Interviewer: How does an antibody grip a surface that mixes exposed hydrophobic side chains with charged, polar loops?

Designer: It has to cover the greasy parts while giving buried polar groups partners to replace water. Here the target is a HIRAN domain-containing protein from an unclassified Paenibacillus. All structures and changes in binding are predictions, not measurements.

Interviewer: The target sequence is: MMFKWLFGKQKPNQDRLTMNDIDTDFRVVGVSFDNSNGMNRQNLLKKCVPDQEVTLKRKPSKKYPEAIEVWTKFGQIGFIDSHDAVDLAEIIDNGTRLSVKIKKITGGNAEKPNFGCIISVQEK

The starting Fv, with heavy chain (HC) and light chain (LC) each numbered sequentially, is: VH: EVQLVESGGGLVQPGGSLRLSCATSGYNFDDMAIHWVRQAPGKGLEWVASIFPASGTTNYNQRFKGRFTISLDKSKRTAYLQMNSLRAEDTAVYYCASEFMYVMPYWGQGTLVTVSS VL: DIQMTQSPSSLSASVGDRVTITCRASQSITEDGDNYLHWYQQKPGKAPKVLISYGSNLKSGVPSRFSGSGSGTDFTLTISSLQPEDFATYYCQHSGDLTDTFGQGTKVEIK

This is the structural model for those sequences.
Amino acid sequence: MMFKWLFGKQKPNQDRLTMNDIDTDFRVVGVSFDNSNGMNRQNLLKKCVPDQEVTLKRKPSKKYPEAIEVWTKFGQIGFIDSHDAVDLAEIIDNGTRLSVKIKKITGGNAEKPNFGCIISVQEK
Amino acid sequence: EVQLVESGGGLVQPGGSLRLSCATSGYNFDDMAIHWVRQAPGKGLEWVASIFPASGTTNYNQRFKGRFTISLDKSKRTAYLQMNSLRAEDTAVYYCASEFMYVMPYWGQGTLVTVSS
Amino acid sequence: DIQMTQSPSSLSASVGDRVTITCRASQSITEDGDNYLHWYQQKPGKAPKVLISYGSNLKSGVPSRFSGSGSGTDFTLTISSLQPEDFATYYCQHSGDLTDTFGQGTKVEIK
């Protein structure tokens, strides 16, 4: 066995997922629904701007073990889409600390009246 | 805009089979579970089955055990309900519906299945 | 597994009346403070539409005369002042982790 792999700075495998293994931009889904406190997510998105801070909160259930809520200072604006949530949930569950910001707010015009949201995720 | 369109309904004899289709558009197919819900003439809604496109996980109302199978084709953004050994009591309008976080906000207009000699 | 029983099966009321529909689950469907009970409206010849999610969350665009309340096993849909367009059948639905169950429905007829 090579000493290099046991004693060097080399990372011989990537057993744990990191943000380097996946795309860092995520679509927020469920953006047209109401929060349980009655606040409408579309109204919250009207207040949101690019570079604004976001908090990701794991909310696993038997039906949605990968669920990740997307929260702003105004309240929850949706969830990470289910396709991307599996890997991101693993990264969060491994204890990786993340810095998350709104990258883009879409829609809210005559042709696409509903707002959408893209977030950007980086490791701290 | 989210749309669900059912097809494949029609007249079939008892003991026969049909395959229903639910074509979806206007959202990322993996984002929502797909359900089949039926309604016999003049009766209430009855849940039949669900499938999660992301995982392929299926769930069934035990009432239909062994006779009905839900499946999907991701490339066509379509779910299917294979119905075998049909009986007169299976006569109903069959709806497909999309589910997001336990709630079904989007429904198709349904397809009629009539099981009669 | 969970049975949902609605009451009444049908009712007839005048415009302006307060209408109350109840839904009872065979066991508690409240988990971690969330009520896994939803209300749907179905008009003749149309697919159902969600009115209220999680017991009390009014869907955007649904008139404020609709409200939902309850927890555990007992849930209520209220229409505070019935309008002609509210002629429909109303269903409660339990959304389980594996399976879903609808109540048998309540038909609301306008006099």

The first trial combines HC p.Phe100Tyr and HC p.Pro105Leu. What happens?

Designer: In CDR-H3, Phe100 lies against target Val29, Gly30, Phe33 and Phe79, and Pro105 also meets Phe33. The pair brings a large predicted loss, with no reliable binding pose. A buried hydroxyl or an altered loop shape could be responsible.

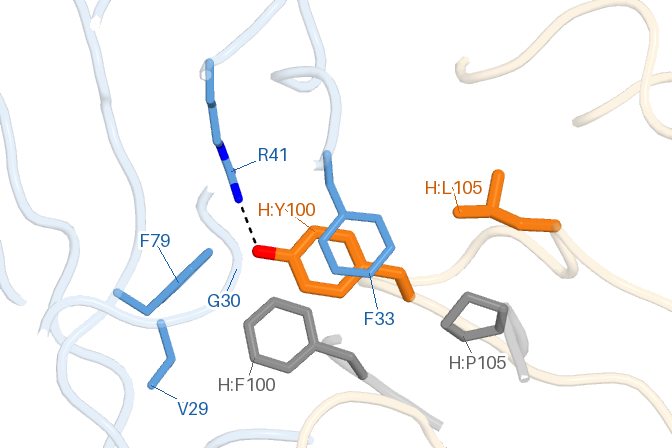
HC p.Phe100Tyr and p.Pro105Leu near target Val29, Gly30, Phe33 and Phe79, with old side chains gray, new ones orange and target residues blue. Here and below, any dashes link polar atoms that lie close in one sampled model; the text counts only contacts that most of the models share.

Interviewer: What about LC p.Asn57Thr?

Designer: Asn57, in CDR-L2, rests on target Ser36. The replacement scores far above the start and becomes the baseline. Threonine touches the same serine, so the contacts don't explain the gain; its compact, branched shape may fit better.

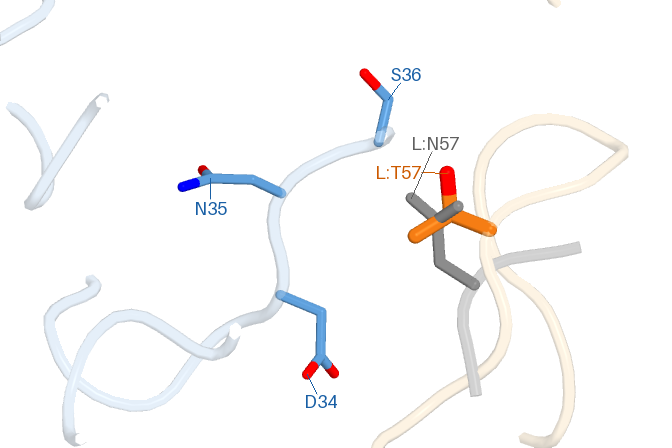
LC p.Asn57Thr beside target Asp34, Asn35 and Ser36.

Interviewer: And HC p.Asp30Glu?

Designer: Asp30, in CDR-H1, hydrogen-bonds to target His83. Predicted binding is essentially unchanged, so the baseline stays. The longer glutamate leans on His83 without that bond, suggesting the bond contributes little.

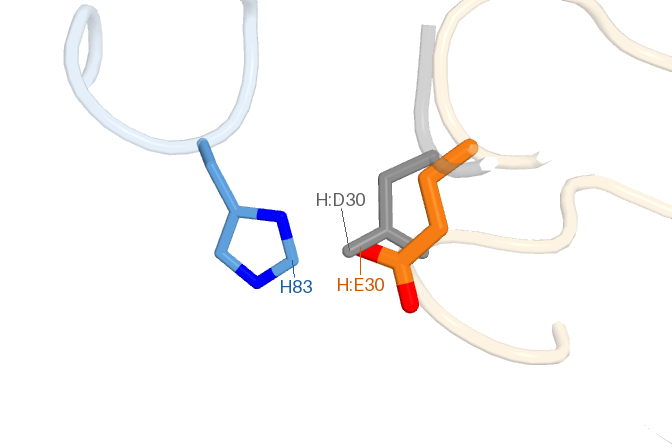
HC p.Asp30Glu beside target His83.

Interviewer: How does HC p.Glu99Leu fare?

Designer: Glu99, in CDR-H3, forms a salt bridge with target Lys63 and a hydrogen bond with Tyr64. The variant is expected to be a much weaker binder and finds no dependable pose. Leucine can supply neither interaction, probably leaving those polar groups unsatisfied.

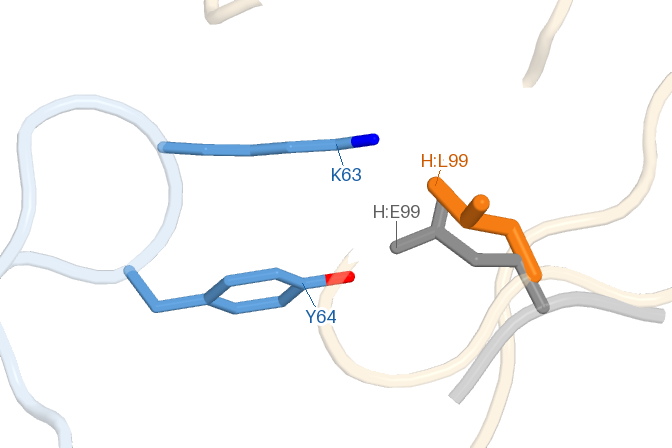
HC p.Glu99Leu, overlaid on the earlier pose, with target Lys63 and Tyr64.

Interviewer: Suppose HC p.Glu99Trp comes with LC p.Asp100Tyr?

Designer: Besides that glutamate, this replaces a CDR-L3 aspartate that grazes target Lys63. It scores far below the baseline, again without a trustworthy pose. Removing both acids near the lysine plausibly hurts, though the added bulk may too.

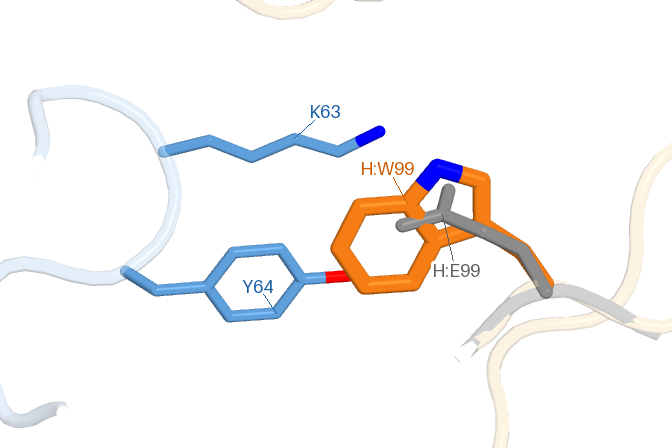
HC p.Glu99Trp, overlaid on the earlier pose, with target Lys63 and Tyr64.

Interviewer: What does HC p.Asp31Asn do?

Designer: Asp31, in CDR-H1, pairs with target Arg27 but sits near the like-charged Asp81. The result is a predicted loss. Asparagine touches Val29 and hydrogen-bonds to Asp81 and Ser82, yet the salt bridge disappears. Elsewhere, LC Gly96 gains a backbone bond to target Lys63, and LC Ser60 loses a bond to target Asp34. The arginine pairing seems worth more than relieving the repulsion.

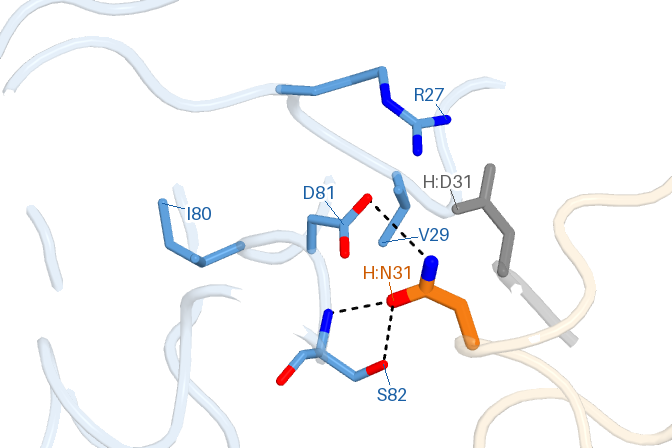
HC p.Asp31Asn among target Arg27, Val29, Asp81 and Ser82.

Interviewer: And HC p.Phe100Met together with LC p.Leu58Trp?

Designer: Phe100 covers the target's hydrophobic patch, while Leu58, in CDR-L2, only brushes target Asp34. The combination scores far below the baseline. Methionine keeps Val29, Gly30 and Phe33 but loses Phe79, tryptophan stays peripheral, and LC Ser60 again drops a bond to Asp34. A ring may fill the patch better, but neither replacement is tested alone.

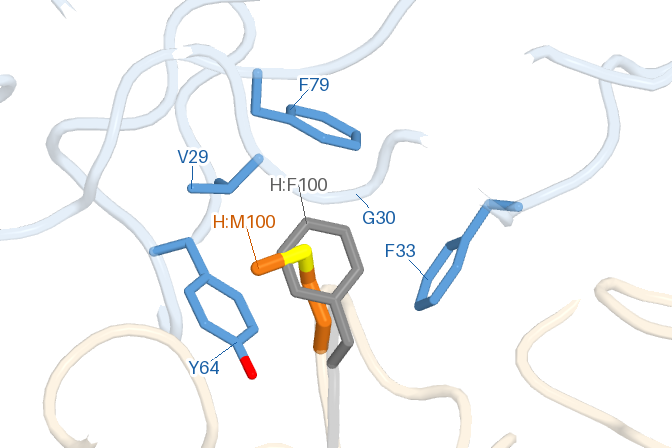
HC p.Phe100Met against target Val29, Gly30, Phe33 and Phe79.

Interviewer: What follows from HC p.Tyr102Ala?

Designer: This CDR-H3 tyrosine lies along target Ser61, Lys63 and Tyr64, hydrogen-bonding to Ser61 and the Lys63 backbone. The variant scores level with the baseline and is not kept. Alanine bonds to Tyr64 through its backbone, while LC Glu31, Ser95 and Leu98 pick up contacts with target Lys62 or Lys63. Other contacts lapse, but the rearrangement apparently compensates for the ring.

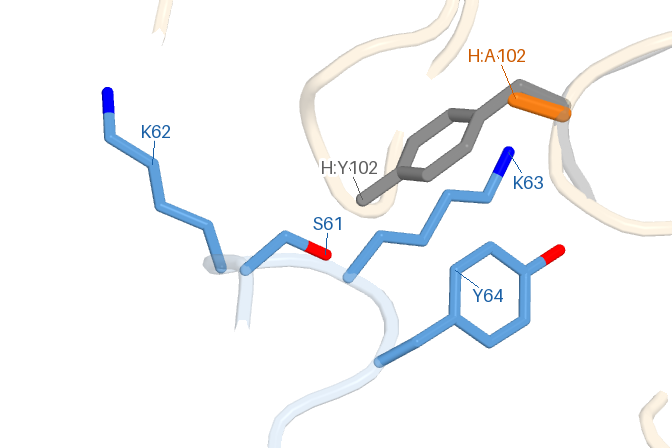
HC p.Tyr102Ala beside target Ser61, Lys62, Lys63 and Tyr64.

Interviewer: How about LC p.Asp34Glu?

Designer: This CDR-L1 aspartate makes a salt bridge with target Lys59. There is no appreciable predicted change, and the baseline stands. Glutamate hardly reaches the lysine, so that bridge seems dispensable.

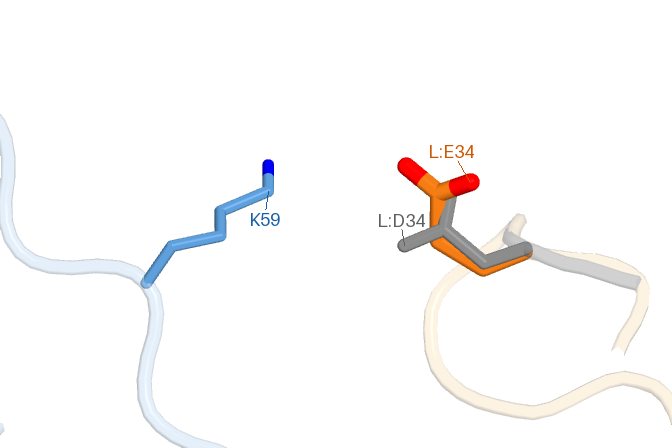
LC p.Asp34Glu near target Lys59.

Interviewer: Where does LC p.Ser60Arg lead?

Designer: Ser60, in CDR-L2, hydrogen-bonds to target Asp34 and Asn40, with a backbone bond to Asp34 as well. A large predicted loss follows. Arginine retains the backbone bond but merely rests against Asn40 and forms no salt bridge. A short hydroxyl probably suits this spacing better than a long cation.

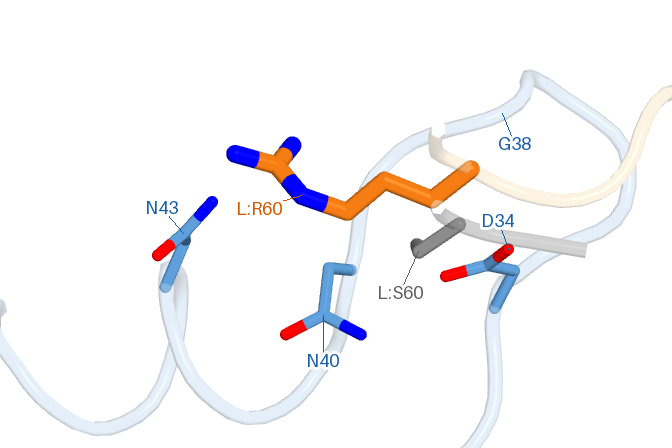
LC p.Ser60Arg near target Asp34, Gly38, Asn40 and Asn43.

Interviewer: And LC p.Asp97Ile?

Designer: Asp97, in CDR-L3, lies against target Lys62. We expect a weaker binder from this replacement. Isoleucine still touches the lysine, and LC Glu31 gains a salt bridge to it, so the contacts give no clear explanation. An acid may suit this lysine-rich loop better.

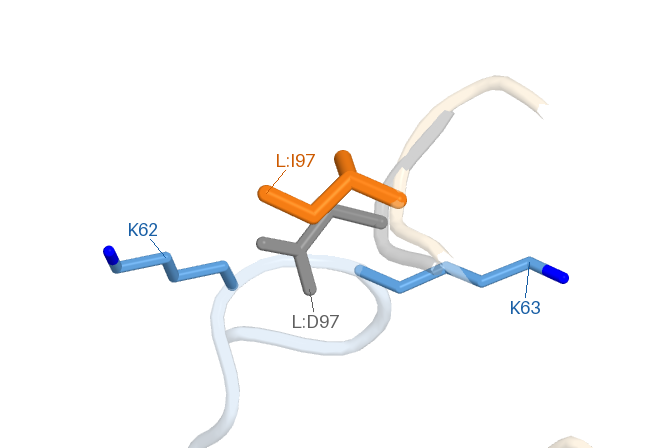
LC p.Asp97Ile beside target Lys62 and Lys63.

Interviewer: What of HC p.Tyr102His with LC p.Thr99Val?

Designer: Tyr102 lines the target's Ser61 to Tyr64 loop, whereas Thr99, in CDR-L3, has no consistent target contact. Together they give a predicted gain and become the baseline. Histidine keeps the Ser61 bond and the packing on Lys63 and Tyr64, while valine makes no lasting contact. LC Asp100 gains a salt bridge to Lys63, though LC Asp97 loses its packing on Lys62. The new bridge may help, but neither replacement can take sole credit.

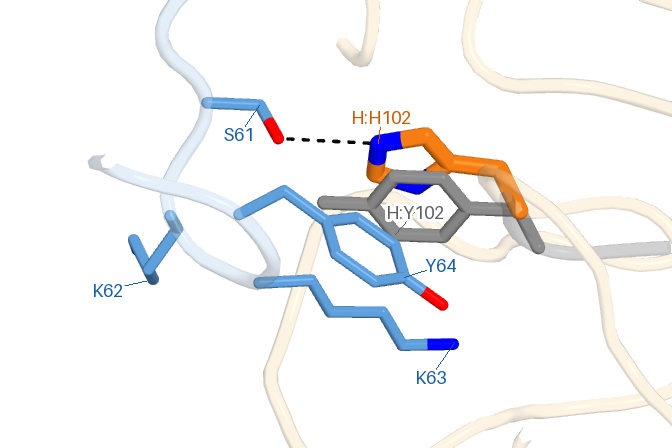
HC p.Tyr102His beside target Ser61, Lys62, Lys63 and Tyr64.

Interviewer: How does HC p.Pro105Tyr compare?

Designer: Pro105 sits against target Phe33. This variant scores above the baseline and takes its place. Tyrosine meets the same ring, plausibly offering broader aromatic contact. LC Ser60 also gains a bond to target Asn40, while HC Ala54 loses touch with His83.

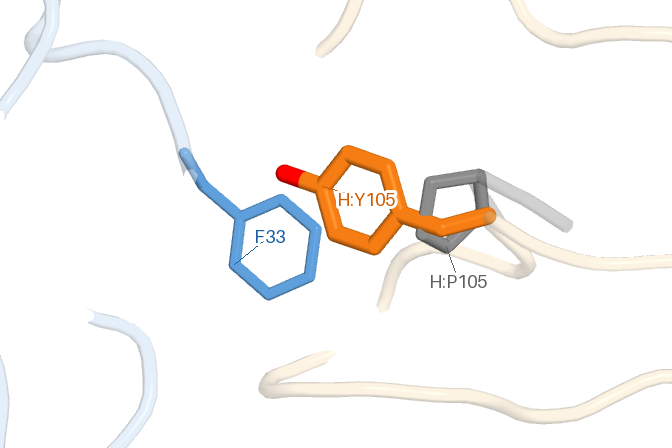
HC p.Pro105Tyr against target Phe33.

Interviewer: What happens with HC p.Ala33Pro and HC p.Met101Ile?

Designer: Ala33, in CDR-H1, skims target Tyr64, and Met101, in CDR-H3, contacts Tyr64 and Phe79. The pair is expected to be a weaker binder. Both positions keep their partners, and LC Ser95 gains a backbone bond to target Lys63, but LC Ser60 loses its Asn40 bond. Either stiffer residue might shift the fit.

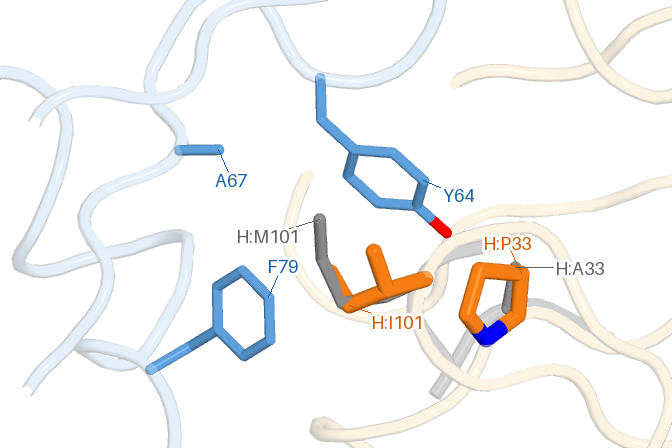
HC p.Met101Ile and p.Ala33Pro near target Tyr64, Ala67 and Phe79.

Interviewer: And HC p.Asp31Tyr with HC p.His102Tyr?

Designer: Asp31 pairs with target Arg27 and touches Val29, while His102 meets Ser61, Lys63 and Tyr64. The predicted loss is large. Tyr31 contacts Val29 and bonds to Asp81 but gives up the arginine. Tyr102 keeps histidine's partners, yet LC Asp97 and Asp100 lose their salt bridges to target Lys62 and Lys63. Lost charge pairing is a likely cause, though the replacements cannot be separated.

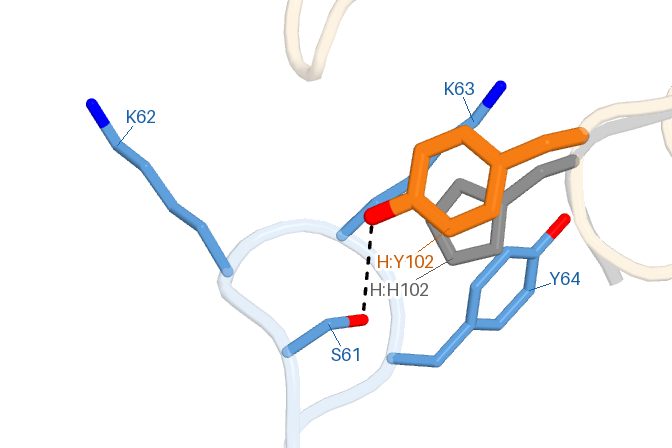
HC p.His102Tyr beside target Ser61, Lys62, Lys63 and Tyr64.

Interviewer: Which design comes out best overall?

Designer: The one carrying LC p.Asn57Thr, LC p.Thr99Val, HC p.Tyr102His and HC p.Pro105Tyr. It is expected to be a much stronger binder than the start, with a confidently modelled interface.

Its sequence is: VH: EVQLVESGGGLVQPGGSLRLSCATSGYNFDDMAIHWVRQAPGKGLEWVASIFPASGTTNYNQRFKGRFTISLDKSKRTAYLQMNSLRAEDTAVYYCASEFMHVMYYWGQGTLVTVSS VL: DIQMTQSPSSLSASVGDRVTITCRASQSITEDGDNYLHWYQQKPGKAPKVLISYGSTLKSGVPSRFSGSGSGTDFTLTISSLQPEDFATYYCQHSGDLVDTFGQGTKVEIK

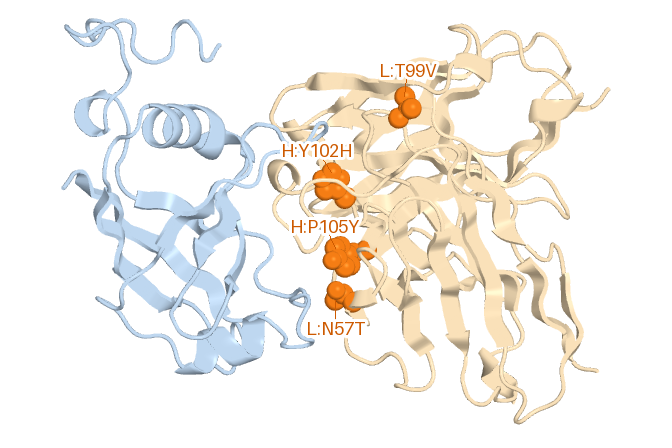
The final complex, with the target pale blue, the binder pale orange and side chains differing from the start as orange spheres.

Interviewer: So what does this target want from a binder?

Designer: The predictions favor aromatic cover for its hydrophobic patch: HC Phe100 across Val29, Gly30, Phe33 and Phe79, with HC Tyr105 and Tyr106 on Phe33 and flexible HC Met101 against Tyr64 and Phe79. They favor acids facing its basic residues, especially HC Glu99 at Lys63 and HC Asp31 at Arg27, supported by LC Asp97 and Asp100 at Lys62 and Lys63. Small hydroxyl residues suit the target's Asp34 to Asn40 loop, as LC Thr57 and Ser60 illustrate.

HC positions 30 and 102 and LC position 34 appear more tolerant. The predictions argue against neutralizing the acids at HC 31, HC 99 or LC 97, or putting a long cation at LC 60, and they suggest caution in disturbing HC Phe100.